# Swapping residues in a nanobody against a bacterial cupin domain-containing protein

Target, cupin domain-containing protein (bacterial): MKYTHLNQQPTTKVSHNSAIDKQTMISSGQIDNLVYFSKACFPPGEIAAGHTHHDMTEVFFIDSGNGEFAINKQIIELTAGSCITIEPGDWHELRNTGDKPLKVTYFGLLTPVNC
Starting nanobody: QVQLQESGGGLVMTGGSLRLSCAVSGRAFSNKIVAWFRQAPGKEREFVSGMYVYSGRTYSADSVKDRFTISRDKTKNTVYLQMNSLKPEDTAVYYCAAVYYTEDTDPYSESSYDYWGQGTQVTVSS

Modelled complex:
Amino acid sequence: MKYTHLNQQPTTKVSHNSAIDKQTMISSGQIDNLVYFSKACFPPGEIAAGHTHHDMTEVFFIDSGNGEFAINKQIIELTAGSCITIEPGDWHELRNTGDKPLKVTYFGLLTPVNC
Amino acid sequence: QVQLQESGGGLVMTGGSLRLSCAVSGRAFSNKIVAWFRQAPGKEREFVSGMYVYSGRTYSADSVKDRFTISRDKTKNTVYLQMNSLKPEDTAVYYCAAVYYTEDTDPYSESSYDYWGQGTQVTVSS
Repeated sequence: MKYTHLNQQPTTKVSHNSAIDKQTMISSGQIDNLVYFSKACFPPGEIAAGHTHHDMTEVFFIDSGNGEFAINKQIIELTAGSCITIEPGDWHELRNTGDKPLKVTYFGLLTPVNC
Repeated sequence: QVQLQESGGGLVMTGGSLRLSCAVSGRAFSNKIVAWFRQAPGKEREFVSGMYVYSGRTYSADSVKDRFTISRDKTKNTVYLQMNSLKPEDTAVYYCAAVYYTEDTDPYSESSYDYWGQGTQVTVSS
């Protein structure tokens, strides 16, 4: 059994925008195939710049706030309770388009690709 | 925690072949990126070939991509480097390195790798 608490996790930054705080509750290497299990808090107007992962599936759950997920050439409006799966190869950019913090819980799973 | 043990080095003639092995200990073998680096006398250590263990996706330096093949055996937690058409300039100490995959990992940079083996000598004679 493993126990952690969010308040005991160090605050780091989202790699695509240093204005966005994240806390990782489970790190890579602790559970087979799990890359991370984290929460992030986007201040109003902040964006995690668009990027692509080739070896990972990501799942994002919106805890609170409003925003947009640009995924390839589609825009998905986000509200609390939104759940988005980003598959390997999907270009994706998460945007807080609201006036309140956008809080998300998200995790990554290693995923096979053709090679 | 994670320990790496290289084997398979030795002396070989130009044009010959060798297969290096890297036995990887520790949990979550599949969550690792495993790579081979080499250091020739008087030179800096350089990237050779690497693998995302889960997917099997590989990447190699341009100088070796047509001659060296990286592979894995998940049942033995082992990564292999098959080196063909060896040249004298391939003479070096070969190191196995590993790290747990993260979104920020630069797989070509030696600074990304947390765990290193002791190295195995490969000597290619004329």

Every structure and every effect on binding here comes from a prediction model scoring the modelled interface; nothing was measured. Numbering runs sequentially along each chain, not by an antibody scheme.

The site on the target mixes two surfaces. Strand residues V35, Y36, M56 and L110 offer mostly nonpolar side chains. Around them run loops: S28 to L34, with backbone groups open to hydrogen bonding, H54 and D55, with an acidic side chain, and T111 to V113. K2 adds a positive charge at the edge.

In the starting nanobody, CDR1 (R27, A28, N31) lies along the S28 to L34 loop, CDR2 (Y52, Y54, S55, R57) covers D55 and the L110 to V113 stretch, and CDR3 (Y100, Y101, E103, D104) reaches S28 and the strands. Each mutant below is compared with the parent, meaning the best design so far.

## R27K/R57L

Both swaps are on the binder. R27 in CDR1 hydrogen-bonds to the backbone of the target's G29 and packs against Q30, though it sits near the like charge of K2. R57 in CDR2 forms a salt bridge with the target's D55 and rests on V113.

For R27K/R57L, the model expects binding to fall, so the parent stays. It finds no reliable placement for the mutant, so new contacts can't be read. A likely factor is that leucine has no charge to pair with D55.

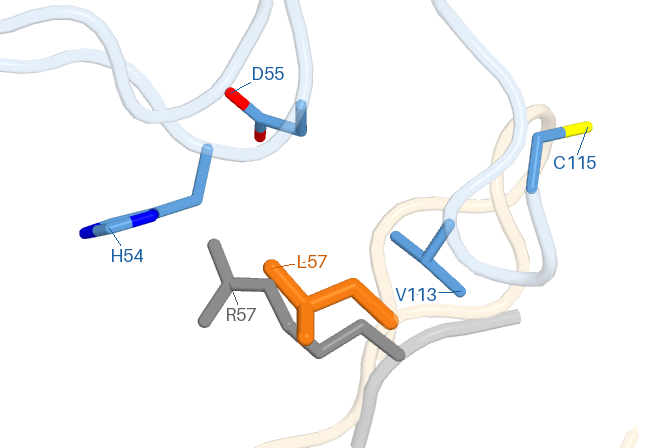
R57L in close-up, with the old side chain gray, the new one orange and the target's H54, D55, V113 and C115 blue. Throughout, dashed lines are the polar contacts of just the one model drawn; the text goes by what most predictions agree on, which may be fewer bonds.

## Y52R/Y54F

Two CDR2 tyrosines change. Y52 packs against the target's D55, while Y54 lies over N33, L110, T111 and P112.

With Y52R/Y54F, the predicted hold of the binder on the target tightens, and both swaps carry forward. R52 forms a salt bridge with D55, which probably helps, since opposite charges attract. F54 keeps L110, T111 and P112 without the hydroxyl. The two swaps came together, so neither earns sole credit.

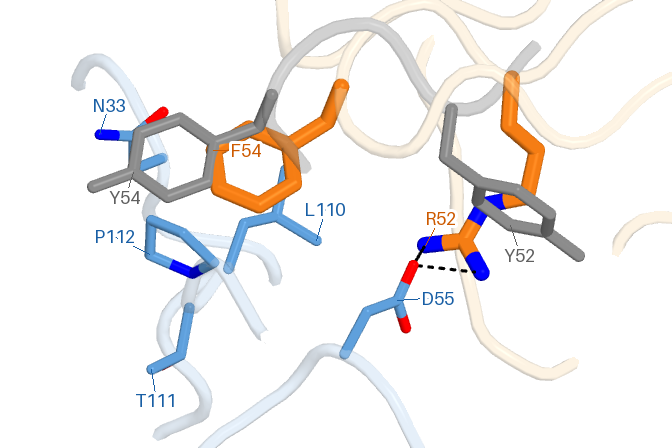
Y52R and Y54F beside the target's N33, D55, L110, T111 and P112.

## N31V/R52N/F54L

In the parent, the side chain of N31 in CDR1 hydrogen-bonds to the backbone of the target's N33 and L34. R52 holds its salt bridge with D55, and F54 covers L110, T111 and P112.

N31V/R52N/F54L is predicted to diminish affinity severely, and the parent stays. The mutant has no dependable pose. Valine cannot make the side-chain hydrogen bonds of N31, which may be part of the loss, but three swaps are tangled here.

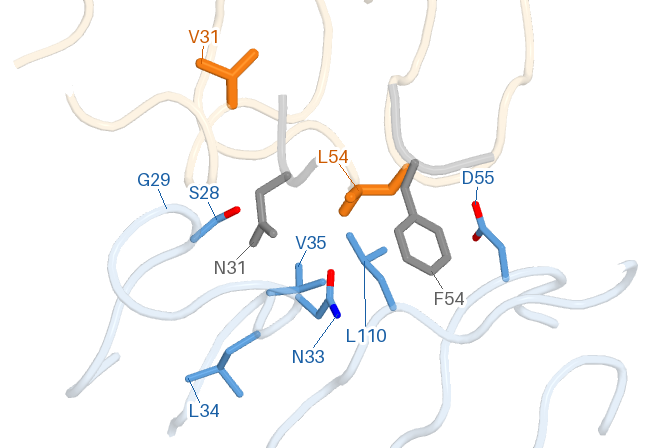
N31V and F54L, with the mutant laid onto the parent's pose, near the target's S28, G29, N33, L34, V35, D55 and L110.

## S30G/E103P

S30 in CDR1 only grazes the target's N33 and L110. E103 in CDR3 hydrogen-bonds to the target's H53 and packs on H53 and M56, but lies close to another acid, E58.

Predicted binding after S30G/E103P is better than that of the parent, and both swaps are kept. P103 touches Y36, H53 and M56. Removing a negative charge from beside E58 is a plausible reason, though S30G changed at the same time.

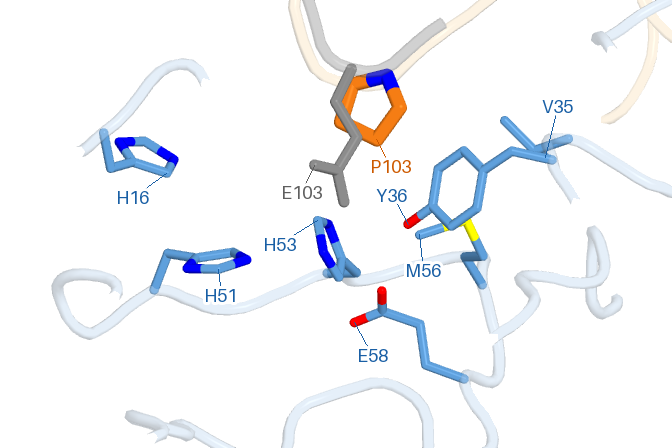
E103P beside the target's H16, V35, Y36, H51, H53, M56 and E58.

## R27P/F54L

R27 now hydrogen-bonds to the backbone of the target's Q30 and packs on that residue. F54 still covers L110, T111 and P112.

For R27P/F54L, the model expects binding to fall a long way, so the parent stays. P27 merely brushes G29, and L54 keeps only L110. Proline's side chain cannot hydrogen-bond and leucine has no aromatic ring, so either swap could contribute.

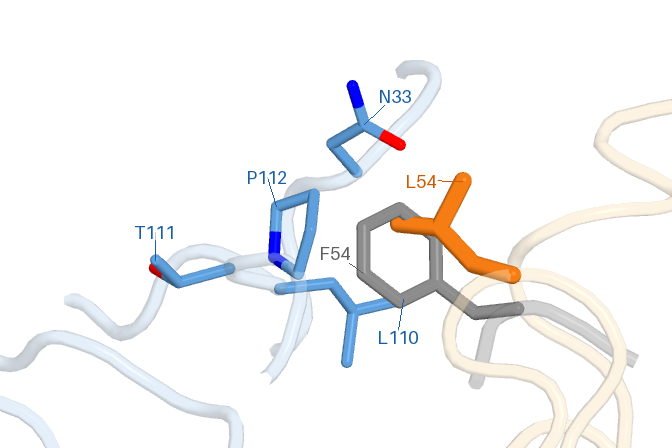
F54L beside the target's N33, L110, T111 and P112.

## T102N/P103L

These are CDR3 neighbors. T102 makes slight contact with the target's S28 and V35, and P103 packs on Y36, H53 and M56.

With T102N/P103L, the predicted hold of the binder on the target loosens greatly, and the parent is retained. N102 has no lasting contact, and L103 keeps H53 and M56 but loses Y36. Elsewhere, F54 gains N33 and Y101 gains V35. These modest changes don't explain so large a drop.

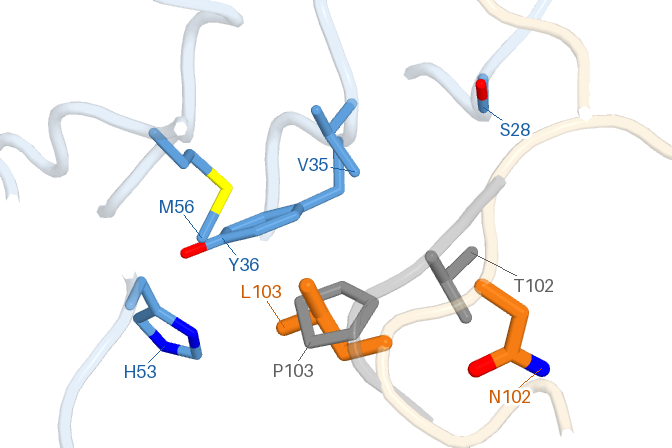
T102N and P103L beside the target's S28, V35, Y36, H53 and M56.

## N31S/R52N

N31 now hydrogen-bonds to the target's S28 as well as to the backbone of N33 and L34, and it packs on N33. R52 pairs with D55.

N31S/R52N seems, by the model's estimate, to diminish affinity drastically, so the parent stays. Again no trustworthy pose emerges. Serine is polar but shorter than asparagine, so it may not reach the same partners; R52N clouds the reading.

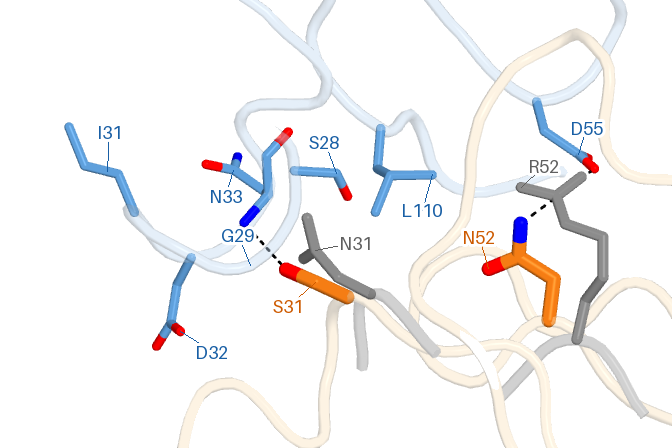
N31S and R52N beside the target's S28, G29, I31, D32, N33, D55 and L110.

## N31Q/F54W

The same N31 hydrogen bonds are at stake, along with F54's packing on the target's L110, T111 and P112.

Predicted binding after N31Q/F54W is far worse than that of the parent, which stays. Yet Q31 keeps every N31 contact and adds L110, while W54 adds D55 and a hydrogen bond to the backbone of T111. A28 does lose its packing on G29. The contacts don't account for the result; both new side chains are larger, and crowding is only a guess.

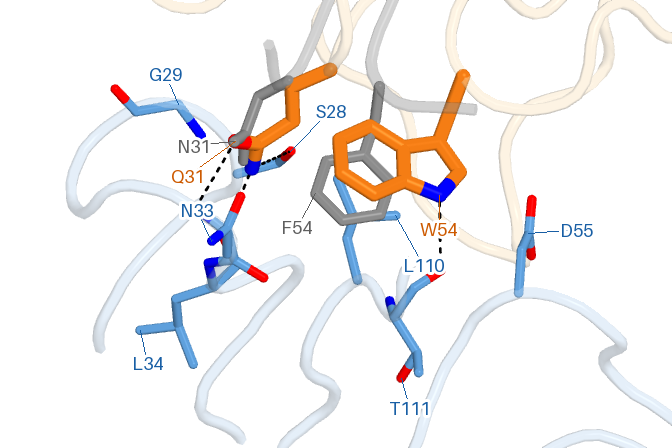
N31Q and F54W beside the target's S28, G29, N33, L34, D55, L110 and T111.

## N31Q/Y101F

N31 is as before. Y101 in CDR3 packs on the target's L110, and its backbone hydrogen-bonds to S28.

For N31Q/Y101F, the model expects binding to fall, and the parent stays. Q31 again keeps its bonds and adds L110. F101 keeps both its contacts and gains V35, while A28 loses G29. The contacts leave the drop largely unexplained, and the swaps can't be separated.

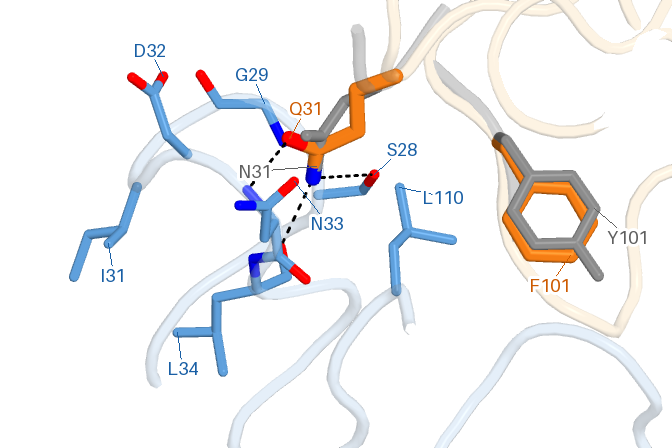
N31Q and Y101F beside the target's S28, G29, I31, D32, N33, L34 and L110.

## Y100V/Y101E

Y100 packs its ring on the target's S28 and G29. Next to it, Y101 covers L110 and bonds through its backbone to S28.

With Y100V/Y101E, the modelled hold of the binder on the target loosens greatly, so the parent stays. No confident placement results. A charged glutamate is a poor stand-in for an aromatic ring against nonpolar L110, which probably matters.

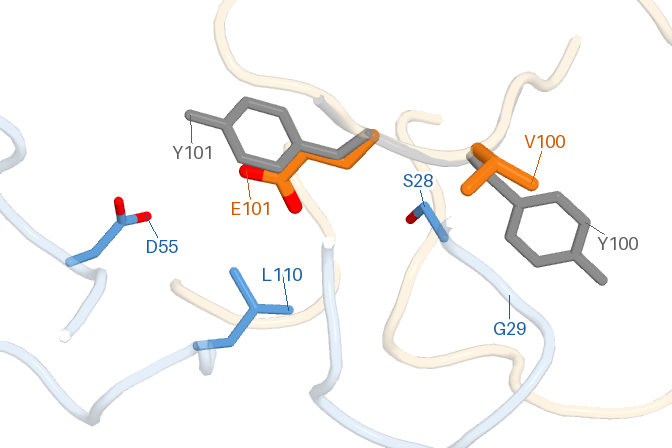
Y100V and Y101E, with the mutant laid onto the parent's pose, near the target's S28, G29, D55 and L110.

## R27H/R52N

R27 bonds to the backbone of the target's Q30, and R52 forms the salt bridge with D55.

R27H/R52N is predicted to diminish affinity sharply, and the parent stays. H27 bonds to the backbone of G29 but no longer packs on Q30. N52 still touches D55, but without a charge it gives up the salt bridge and reaches no new partner, a likely cost.

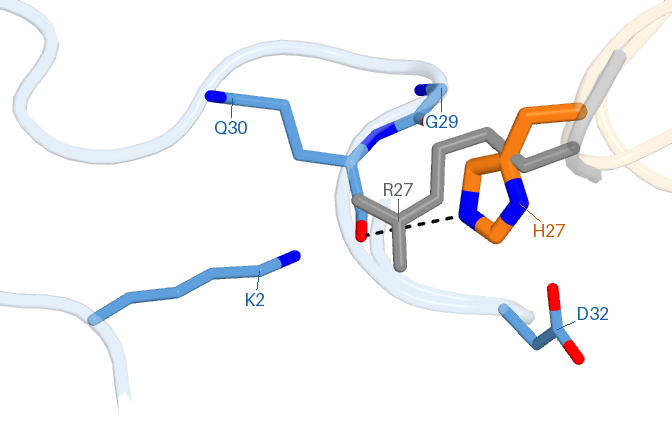
R27H beside the target's K2, G29, Q30 and D32.

## R27K/R52Y/Y100F

This mutant touches all three CDRs: R27 at the target's Q30, R52 at D55, and Y100 on S28 and G29.

Predicted binding after R27K/R52Y/Y100F is worse than that of the parent, which stays. K27 is near K2 but loses its hydrogen bond and its packing on Q30, a probable contributor. Y52 packs on D55 while R57 takes up a salt bridge there, and F100 keeps both of its contacts.

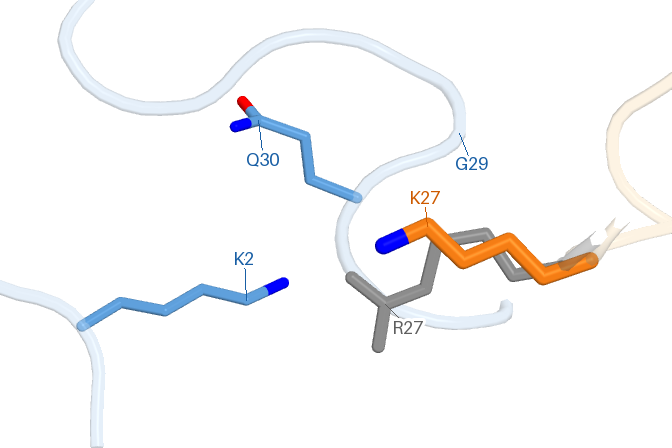
R27K beside the target's K2, G29 and Q30.

## K32L/S112N

K32 in CDR1 and S112 in CDR3 both lack steady contact with the target.

For K32L/S112N, the model expects binding to rise, and both swaps carry forward. L32 and N112 still don't touch the target; the one gain is T102 packing on V35. The contacts don't show how either swap brings this about.

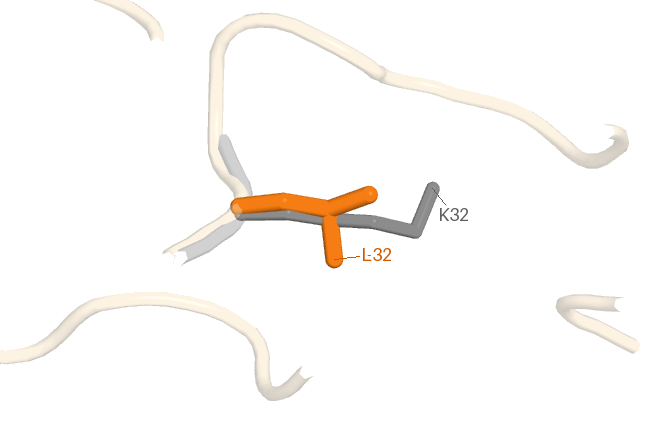
K32L in close-up, with no target residue near enough to be drawn.

## R27I/A28G/Y101Q

R27 bonds to the backbone of the target's Q30 and packs on G29 and Q30. A28 packs on G29, and Y101 on L110.

With R27I/A28G/Y101Q, the predicted hold of the binder on the target loosens greatly, so the parent stays. The model offers no reliable pose. Isoleucine cannot supply R27's side-chain hydrogen bond, one possible cause among three swaps.

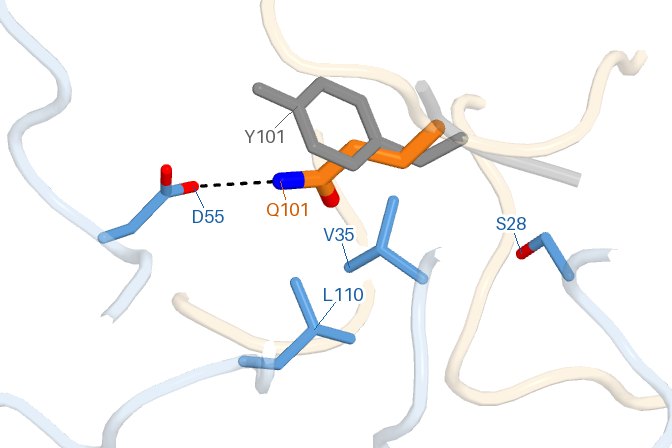
Y101Q beside the target's S28, V35, D55 and L110.

## F54L/S55Y

F54 covers the target's L110, T111 and P112, while neighboring S55 just grazes D55.

F54L/S55Y seems, in the model, to diminish affinity heavily, and the parent stays. L54 loses T111. Y55 gains D55 and V113, but D104 loses its hydrogen bond to S15 and T102 loses V35. Leucine's missing aromatic ring may hurt, though S55Y could be equally responsible.

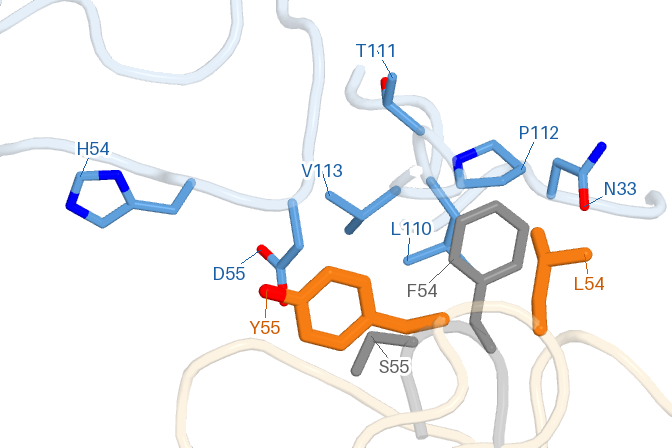
F54L and S55Y beside the target's N33, H54, D55, L110, T111, P112 and V113.

## R52L/T105V/N112D

R52 holds the salt bridge with the target's D55. T105 and N112, both in CDR3, have no steady target contact.

Predicted binding after R52L/T105V/N112D is better than that of the parent, and all three swaps are kept. L52 gives up the salt bridge but packs on D55 and L110, and N31 also reaches L110. Nonpolar leucine suits L110, a plausible benefit, while V105 and D112 still touch nothing on the target.

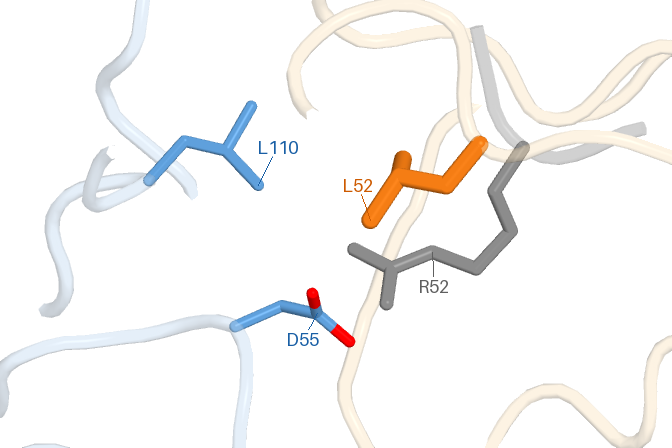
R52L beside the target's D55 and L110.

## The best design

This last mutant is the overall best, predicted to bind far better than the starting nanobody. It combines S30G, K32L, Y52L, Y54F, E103P, T105V and S112D.

Final nanobody: QVQLQESGGGLVMTGGSLRLSCAVSGRAFGNLIVAWFRQAPGKEREFVSGMLVFSGRTYSADSVKDRFTISRDKTKNTVYLQMNSLKPEDTAVYYCAAVYYTPDVDPYSESDYDYWGQGTQVTVSS

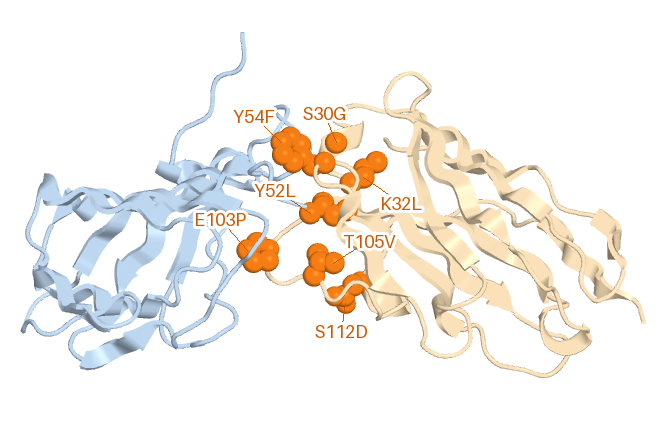
The whole final complex, with the target pale blue, the binder pale orange and the side chains that differ from the start as orange spheres.

## What this target wants from a binder

The predictions favor a binder with polar CDR1 side chains along the target's S28 to L34 loop. Keep R27, which bonds to the backbone of Q30, and N31, which bonds to S28 and the backbone of N33 and L34. Every replacement tried at either position sits in a weaker mutant, though always beside other swaps.

At 54, they favor phenylalanine over L110, T111 and P112; mutants with leucine or tryptophan there all fare far worse. Position 52 accepts arginine facing D55 or, better in its combination, leucine reaching L110. Asparagine there appears only in much weaker mutants. R57 still pairs with D55 in the final design, so it looks worth keeping.

In CDR3, keep the aromatic tyrosines Y100 and Y101, and favor compact, uncharged P103 against Y36 and M56. Avoid a charge at 101 and an acid at 103 near E58. Finally, don't judge by contacts alone: N31Q/F54W gains several and is still predicted to lose badly, while K32L/S112N improves without touching the target.